# Fitting an antibody around a glutamate and its neighbours

Let's begin with a glutamate. It sits on a loop between helices, right beside a leucine, so an antibody arriving here meets a charge and a greasy side chain together. Our target is a YozE SAM-like domain-containing protein from an Anaerolineales bacterium, possibly just one domain of it.

Here is the target: MELTFKAWLLKQMERQDAIGKLAQIMTKLEPAYVPRRNNDEHKKWADIITRHGELVHVLAFNQAWREYQTAKEATSAAAPA

And here is the starting antibody Fv: VH: QVQLVQSGAEVKKPGSSVKVSCKASGGTVRNFFISWVRQAPGQGLEWMGWIFPLYGFLNYAQKFQGRVIITADESSNTAYMELNSLKSEDTAVYYCAKINTGSLYPFGGDYHQYIDIWGQGTMVTVSS VL: DIVLTQTPLSLPVSLGDQASISCRSSQSLVTLTGNTYLHWYLQKPGQSPKLLIYKVSNRYSGVPDRFSGSGSGTDFTLKISRVEAEDLGVYFCSQFRSVSDETFGAGTKLELK

Modelled complex:
Amino acid sequence: MELTFKAWLLKQMERQDAIGKLAQIMTKLEPAYVPRRNNDEHKKWADIITRHGELVHVLAFNQAWREYQTAKEATSAAAPA
Amino acid sequence: QVQLVQSGAEVKKPGSSVKVSCKASGGTVRNFFISWVRQAPGQGLEWMGWIFPLYGFLNYAQKFQGRVIITADESSNTAYMELNSLKSEDTAVYYCAKINTGSLYPFGGDYHQYIDIWGQGTMVTVSS
Amino acid sequence: DIVLTQTPLSLPVSLGDQASISCRSSQSLVTLTGNTYLHWYLQKPGQSPKLLIYKVSNRYSGVPDRFSGSGSGTDFTLKISRVEAEDLGVYFCSQFRSVSDETFGAGTKLELK
């Protein structure tokens, strides 16, 4: 199972930093706004955050995306490149 | 402490373009959200867009989408706004302004979203 | 787009009067985190706007305590308890609820009778 940004971010809800705050606002989004598919994930989530978030969340998204990519690669290392 | 100094007044013909510069001092432009706002003579304020150069984030007001280009040059510590296909209605004072986002550290501090520092303004006159 | 409606557009006063300016939003300005990014600026003739009040009721550094802001949701008010000559000019409310949409009210000119 490939790790999605949504799945990764939801695990960050207890963090006491900007990424934790970003995770918390994700739970407040109406389900219709959440992407159903993983294609073009970065653009889709960037659009959601700029529409529904604040500037602090826009800044946090860049850091969250980098951490997610690292975590995603570690999950994919069960099938090493 | 942070100051924004803009380029001088310009007179342009309809159909041409203008590029206004906004040089920052007392801080590094790559770390700022820089907003552009204009004011036609005797009129109110109209937001045009913002840039956050560190990550290359851009947002344009829908009214200006397709006509405005906002950029930044870290080496000169300067932001730019270019407005194309000028019309007489574009005659205005153009301001660059810094957005305060508050502190990201420690997380849980106050988050802000307001303009705190304005450039002096650049008058752009569009006439035949 | 979020529309801000200021009333009145012109507010003639005598020095020492109390002044009150209204700003109404077409939509709630409360964010998902409970913040309200409604701000007030003063623009004096020939000058750039200057921040007075941020996030509804917070005075910016150096702003006298005769300025106060209040309100919630869609209805907001700026009050000046005792108008001084240096307070004359045009007052704008602004909103920055969505990071992709910042708008301003049309302005209220505070001027001598």

Nothing is measured in a lab: the structures are predicted, and every effect is judged from the modelled interface. Antibody residues carry HC or LC, for heavy or light chain, and are numbered sequentially along each chain. Unlabelled residues belong to the target.

At the outset, our glutamate, Glu54, takes hydrogen bonds from CDR-L1, while both chains surround Leu55. A script picks the changes, and each trial is compared with the working design, the best so far.

## HC p.Tyr111Trp + LC p.Val99Ala

HC Tyr111, in CDR-H3, rests on Val56, and LC Val99, in CDR-L3, lies against Thr50, Glu54 and Leu55. The pair is predicted to boost binding and gives us a new working design.

HC Trp111 reaches Lys21 and His57 too. LC Ala99 makes backbone hydrogen bonds with Thr50 and Gly53, and LC Ser100 now bonds to Thr50. Perhaps the smaller side chain lets the backbones approach, though the broader ring may also contribute.

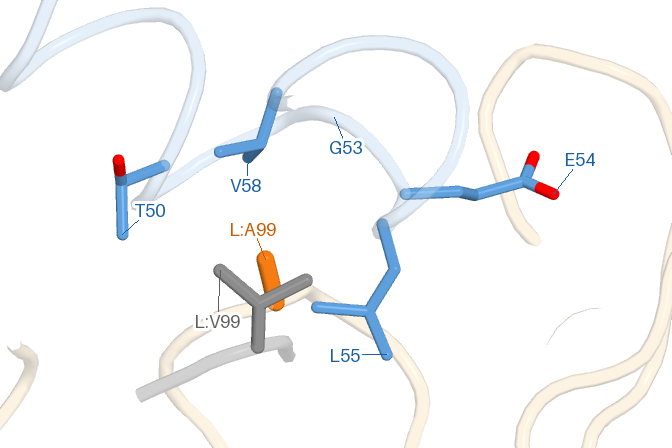
LC p.Val99Ala near Thr50, Gly53 and Leu55, with the old side chain gray, the new one orange and target residues blue. Dashes in these pictures mark polar contacts in a single prediction; the text follows the consensus of the predictions, so the two can differ.

## LC p.Thr33Met + LC p.Ser98Lys

LC Thr33, in CDR-L1, hydrogen-bonds to Glu54, and LC Ser98 to the backbone of Arg51. This version scores below the working design, so we drop it.

LC Met33 touches Ile25, Glu54 and His57, while LC Lys98 only grazes Arg51 and Gly53. Both hydrogen bonds disappear, as does the one from LC Ala99 to Thr50. Extra packing apparently cannot replace them.

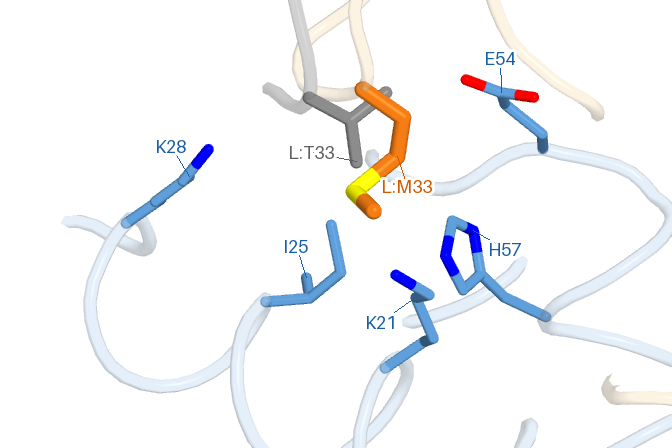
LC p.Thr33Met among Ile25, Glu54 and His57.

## LC p.Ala99Tyr + LC p.Ser100Asp

Both old residues pair with the backbone of Thr50, and LC Ala99 also bonds to Gly53 and touches Leu55. The replacements are predicted to bind far worse and are discarded.

LC Tyr99 keeps the Gly53 bond and reaches Val58, but the Thr50 bonds vanish, and HC Trp50 and HC Ile99 lose Leu55. The ring may wedge the surfaces apart, though the new charge could share the blame.

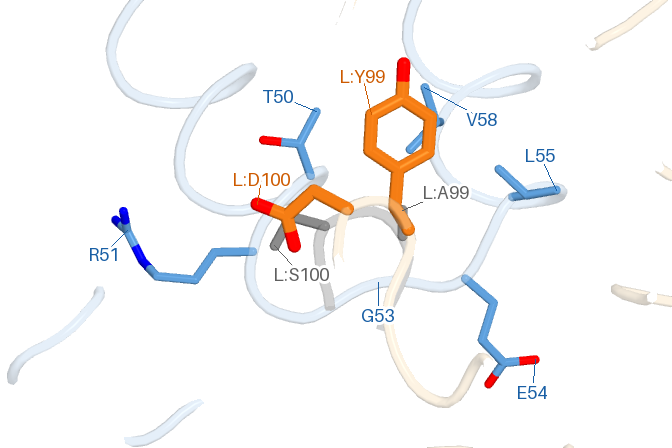
LC p.Ala99Tyr + LC p.Ser100Asp beside Thr50, Gly53, Leu55 and Val58.

## HC p.Ile99Thr + HC p.Thr101Ser

Over in CDR-H3, both original side chains lean on Leu55. Predicted binding stays about level, and we keep the working design.

HC Thr99 now just brushes Leu55, and HC Ser101 brushes Leu59. With so many other residues around the leucine, these contacts seem dispensable.

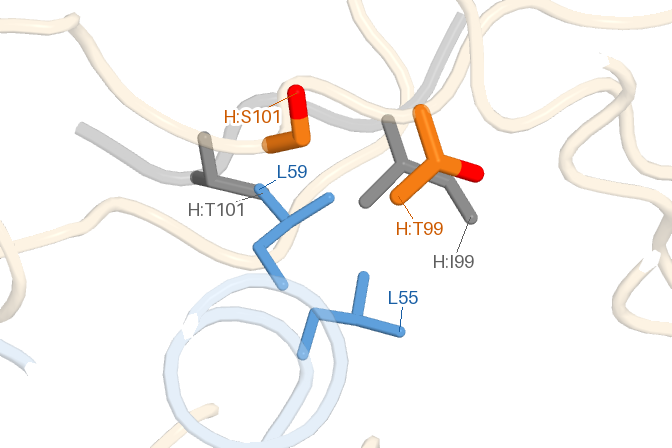
HC p.Ile99Thr + HC p.Thr101Ser near Leu55 and Leu59.

## HC p.Phe107Tyr + LC p.Ser100Leu

HC Phe107 lies against Asp17 and Lys21, while LC Ser100 holds Thr50 through both side chain and backbone. The result scores about even and is not adopted.

HC Tyr107 finds no lasting contact, but LC Leu100 retains the backbone bond to Thr50. That bond may matter more than the serine hydroxyl.

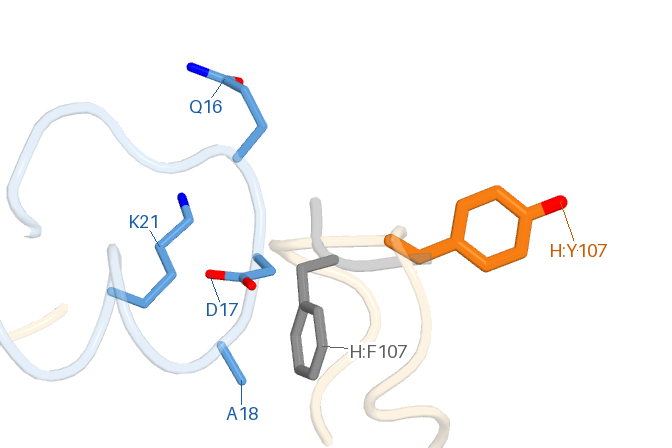
HC p.Phe107Tyr near Asp17, Ala18 and Lys21.

## HC p.Gln113Ile + LC p.Ala99His

HC Gln113, in CDR-H3, touches Glu54 and Leu55 and hydrogen-bonds to the leucine's backbone. LC Ala99 sits against Thr50, Gly53 and Leu55. Together the changes are predicted to diminish binding sharply, and we reject them.

The complex has no reliable modelled arrangement, so we cannot read new contacts. Isoleucine cannot make the glutamine's bond, and histidine may crowd the backbone pairing, but these are guesses from chemistry.

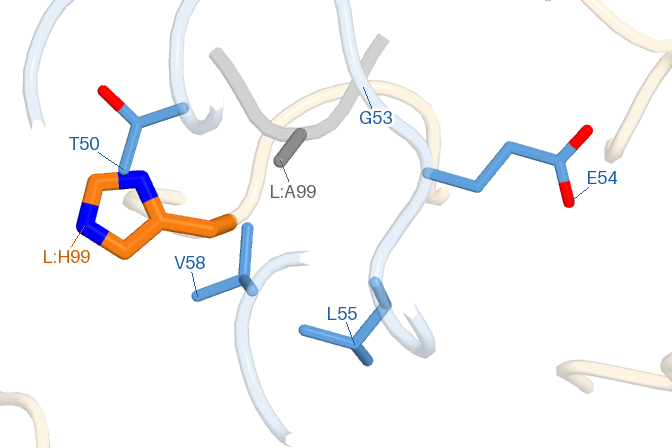
LC p.Ala99His with Thr50, Gly53, Glu54 and Leu55.

## HC p.Gly108Asp + LC p.Thr33Ser

HC Gly108, in CDR-H3, has no regular partner, and LC Thr33 bonds to Glu54. This design is predicted to bind better, so both changes go forward.

LC Ser33 keeps Glu54 and adds a hydrogen bond to His57. Shedding a methyl may free the hydroxyl to turn. HC Asp108 makes no stable contact either, although we cannot exclude an effect on its loop.

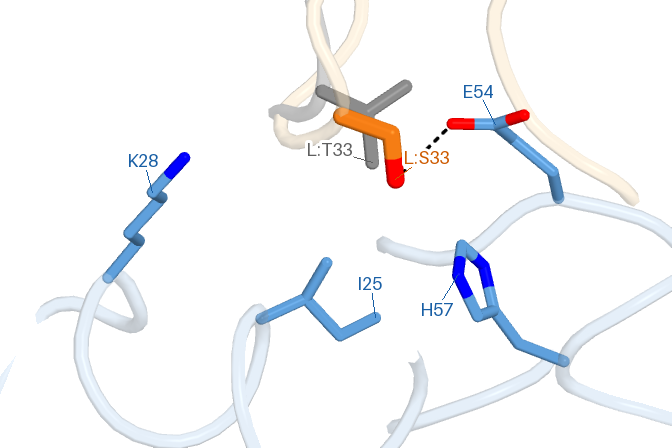
LC p.Thr33Ser beside Glu54 and His57.

## HC p.Leu104Tyr + LC p.Thr31Val

HC Leu104, in CDR-H3, covers Val56 and Leu59, while LC Thr31 is another hydrogen-bond donor to Glu54. The changes are predicted to diminish binding and are left behind.

HC Tyr104 retains only Leu59. LC Val31 has threonine's shape without its hydroxyl, so it touches Glu54 but cannot bond, and LC Ser33 loses its bond to His57. Either the poorer packing or the missing bonds could be responsible.

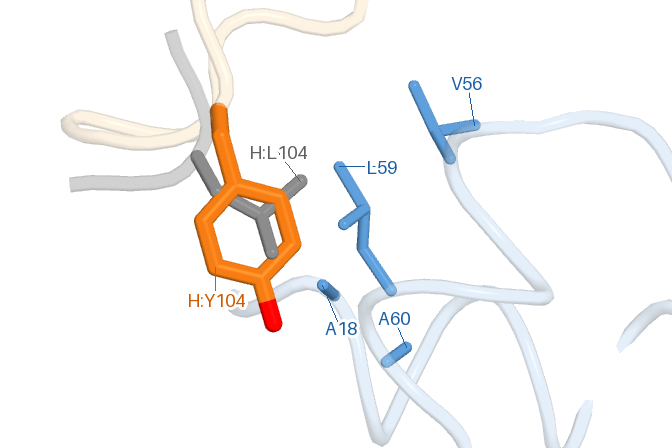
HC p.Leu104Tyr near Val56 and Leu59.

## HC p.Tyr55Phe + HC p.Tyr105Asn

HC Tyr55, in CDR-H2, lies across Leu59 and Asn62, whereas HC Tyr105 has no consistent contact. We see little difference in predicted binding, and the working design stands.

HC Phe55 keeps both partners, and HC Asn105 stays unengaged. Neither tyrosine's hydroxyl appears necessary.

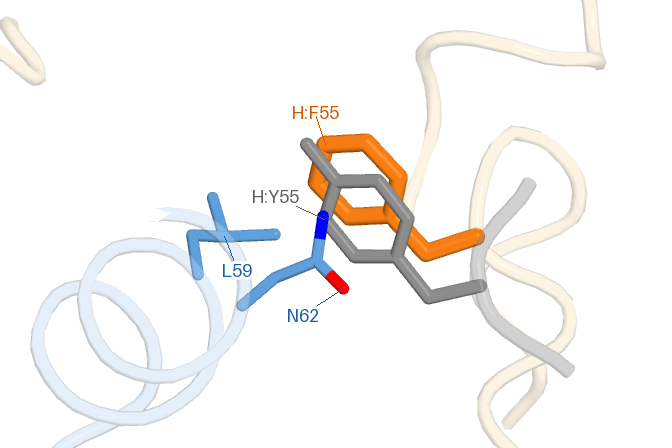
HC p.Tyr55Phe against Leu59 and Asn62.

## HC p.Tyr55Ser + LC p.Ser33Asn

Again we take HC Tyr55, on Leu59 and Asn62, now together with LC Ser33, which bonds to Glu54 and His57. This pair scores far below the working design and is dropped.

HC Ser55 touches only Asn62. LC Asn33 skims its neighbours and makes neither bond. Being polar is apparently not enough beside Glu54, though the lost ring may add to the cost.

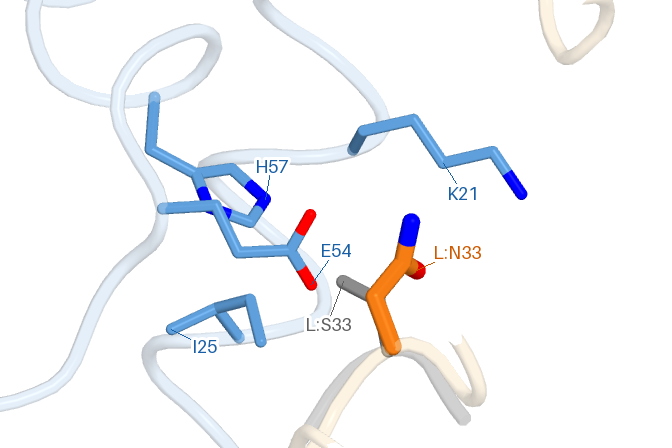
LC p.Ser33Asn among Lys21, Ile25, Glu54 and His57.

## HC p.Phe107Ser + LC p.Phe96Ile

Here HC Phe107 rests on Asp17, and LC Phe96, in CDR-L3, on Leu55. The variant is predicted to bind worse, so both rings stay.

HC Ser107 scarcely reaches Gln16, and LC Ile96 loses touch with the target. Since HC Tyr107 gave up its contacts at little apparent cost, I suspect the gap beside Leu55, but this trial cannot separate the two.

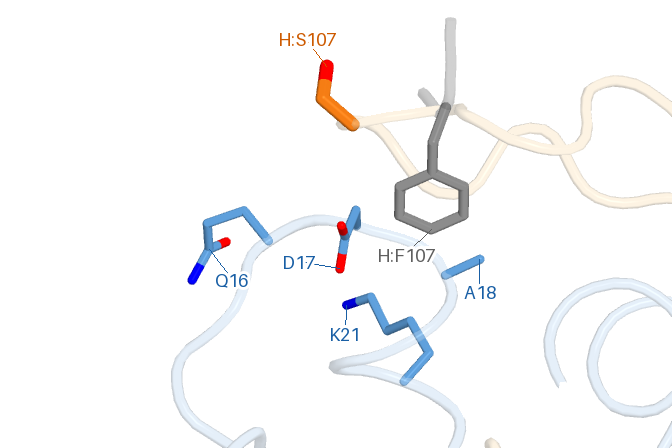
HC p.Phe107Ser near Gln16 and Asp17.

## HC p.Phe57Leu + LC p.Leu32Phe

HC Phe57, in CDR-H2, touches Val58. LC Leu32 sits against Ile25 and Lys28, with a hydrogen bond from its backbone to the lysine. Predicted binding hardly moves, and neither change is kept.

HC Leu57 only grazes Val58 and Leu59, while LC Phe32 preserves the old contacts. A backbone bond can survive a side-chain swap, which probably explains that tolerance.

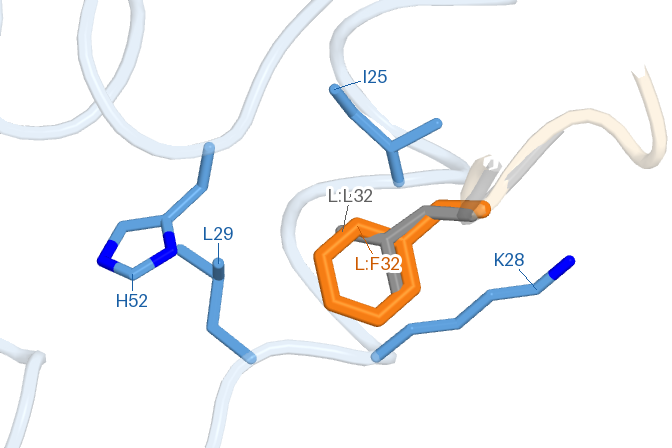
LC p.Leu32Phe beside Ile25 and Lys28.

## HC p.Tyr55Glu + HC p.Ile99Val

HC Tyr55 spans Leu59 and Asn62, and HC Ile99 touches Leu55. The new pair scores roughly level with the working design, which we retain.

HC Glu55 gives up Leu59 but hydrogen-bonds to Asn62, and HC Val99 still reaches Leu55. HC Phe33 and HC Phe57 gain packing, while LC Ser33 loses its His57 bond. So the ring is replaceable, perhaps because other contacts compensate.

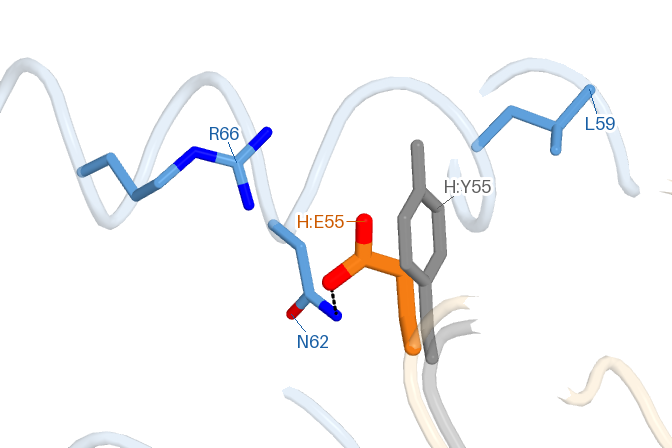
HC p.Tyr55Glu near Leu59, Asn62 and Arg66.

## LC p.Leu32Ile + LC p.Phe96Tyr

LC Leu32 contacts Ile25 and Lys28, and LC Phe96 contacts Leu55. The prediction is essentially unchanged, so we move on without these changes.

Both replacements keep those partners, and LC Ser33 adds a backbone bond to Glu54. Tyrosine preserves the ring and the Leu55 contact that isoleucine lost, suggesting that reach matters there.

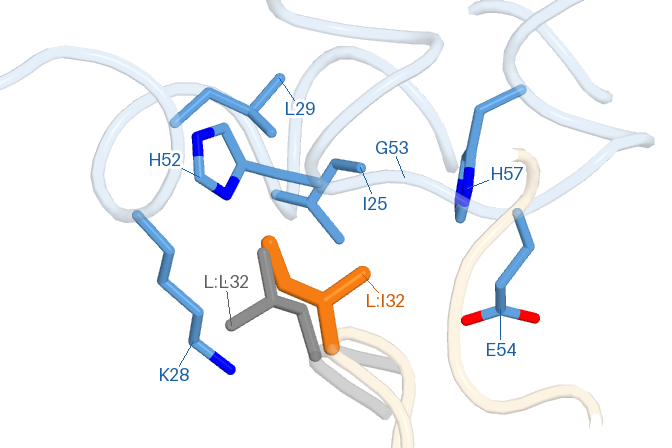
LC p.Leu32Ile near Ile25, Lys28 and Leu29.

## HC p.Gln113Met + LC p.Ala99Ser

HC Gln113 bonds to the backbone of Leu55, and LC Ala99 nestles against Thr50, Glu54 and Leu55 while bonding to Gly53. This combination is predicted to diminish binding, and we set it aside.

HC Met113 preserves the packing without the hydrogen bond. LC Ser99 keeps Gly53 and bonds to the Thr50 backbone, but LC Phe96 slips off Leu55. The missing amide is a plausible cause, though even serine may disturb this snug spot.

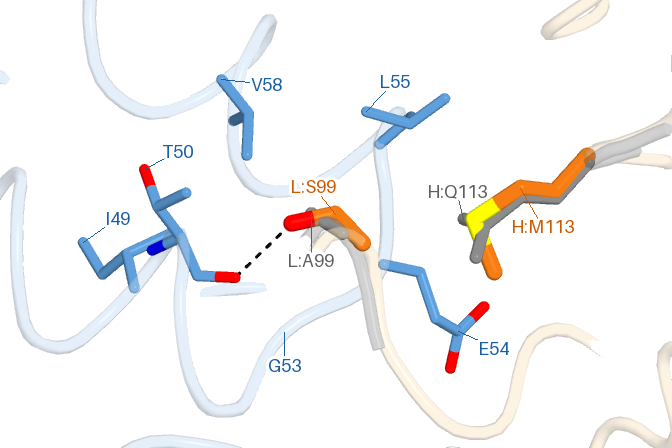
HC p.Gln113Met + LC p.Ala99Ser around Thr50, Gly53, Glu54 and Leu55.

## HC p.Asn59Tyr + LC p.Thr31Pro

HC Asn59, in CDR-H2, is only just within reach of Thr50, and LC Thr31 bonds to Glu54. The design scores below the working design and goes no further.

HC Tyr59 gains firmer contact with Thr50. LC Pro31, however, has no donor and hardly meets Glu54, and LC Ser33 loses its His57 bond. Disruption around the glutamate probably outweighs the new packing.

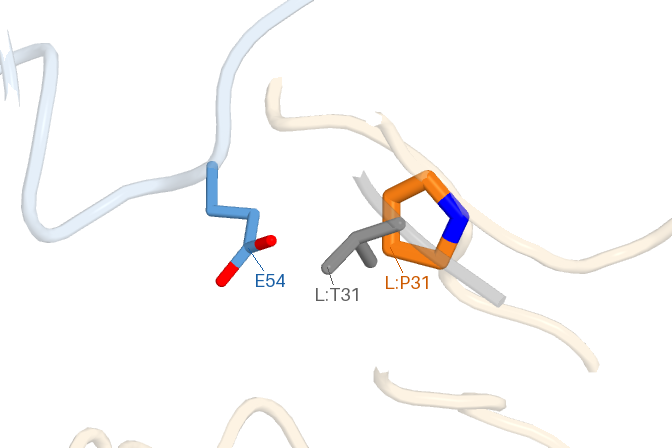
LC p.Thr31Pro beside Glu54.

## HC p.Gln113His + LC p.Thr31Asn

HC Gln113 donates a hydrogen bond to the Leu55 backbone, and LC Thr31 donates one to Glu54. With these replacements, the antibody is predicted to bind worse, so both originals remain.

Yet HC His113 and LC Asn31 keep those bonds and their packing. LC Ser33 loses its His57 bond, but that also happened alongside HC Glu55 without a net penalty. The contacts don't really explain this outcome.

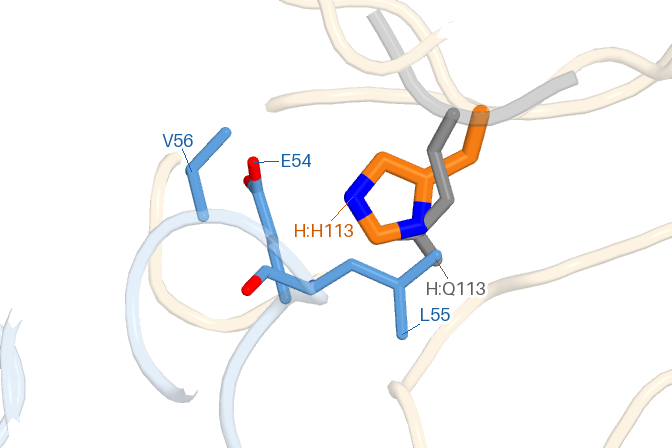
HC p.Gln113His near Glu54, Leu55 and Val56.

## HC p.Phe57Ile + HC p.Tyr114Ala

HC Phe57 leans on Val58, and HC Tyr114, in CDR-H3, has no settled contact with the target. These changes are predicted to boost binding, and we keep both.

HC Ile57 still meets Val58, and HC Ala114 remains unengaged. Elsewhere, HC Trp111 trades Lys21 for Leu55 and Leu59, HC Phe107 gains Val56, and HC Thr101 and HC Gln113 lose some packing. Removing the tyrosine may let CDR-H3 resettle on the hydrophobic patch, but neither change is tested alone.

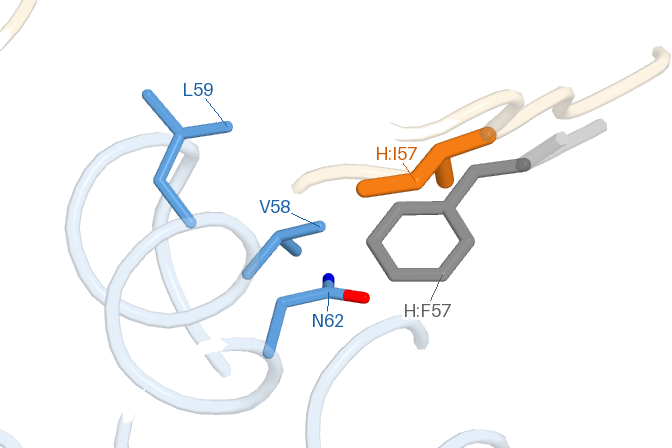
HC p.Phe57Ile near Val58, Leu59 and Asn62.

## What this target wants

That working design is the best overall. It scores far above the start and has a confidently modelled interface. It carries HC p.Phe57Ile + HC p.Gly108Asp + HC p.Tyr111Trp + HC p.Tyr114Ala + LC p.Thr33Ser + LC p.Val99Ala.

Here is its sequence: VH: QVQLVQSGAEVKKPGSSVKVSCKASGGTVRNFFISWVRQAPGQGLEWMGWIFPLYGILNYAQKFQGRVIITADESSNTAYMELNSLKSEDTAVYYCAKINTGSLYPFDGDWHQAIDIWGQGTMVTVSS VL: DIVLTQTPLSLPVSLGDQASISCRSSQSLVTLSGNTYLHWYLQKPGQSPKLLIYKVSNRYSGVPDRFSGSGSGTDFTLKISRVEAEDLGVYFCSQFRSASDETFGAGTKLELK

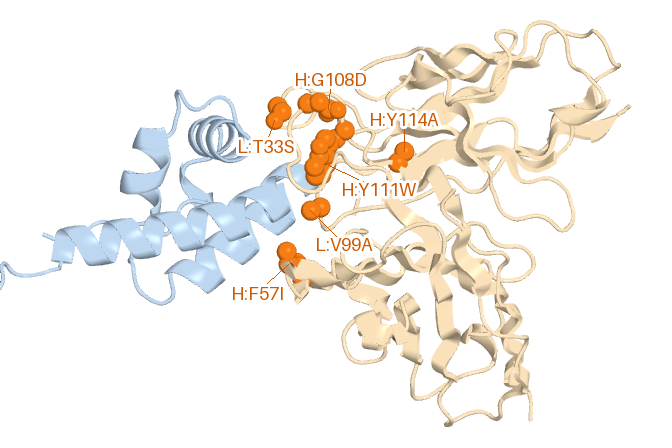
The whole final complex, with the target pale blue, the antibody pale orange and side chains that differ from the start as orange spheres.

Changes always come in pairs, so we are reading patterns. Around Glu54, the predictions favor hydrogen-bond donors: the small hydroxyls of LC Thr31 and LC Ser33, supported by LC Asn35 and LC Tyr37. Along Thr50 to Gly53, they favor close backbone pairing, with little LC Ala99 between LC Ser98 and LC Ser100.

Over Leu55, Val56, Val58 and Leu59, they favor hydrophobic cover from HC Phe33, HC Trp50, HC Phe52, HC Ile57, HC Phe107, HC Trp111 and LC Phe96, with HC Gln113 bonding to the Leu55 backbone. There is more freedom at LC 32, which accepts other hydrophobic side chains, and at HC 55, which accepts phenylalanine or glutamate.

What the predictions advise against is a ring at LC 99, the loss of the ring at LC 96, replacing HC Gln113, or giving up the small hydroxyls that hold the glutamate we began with.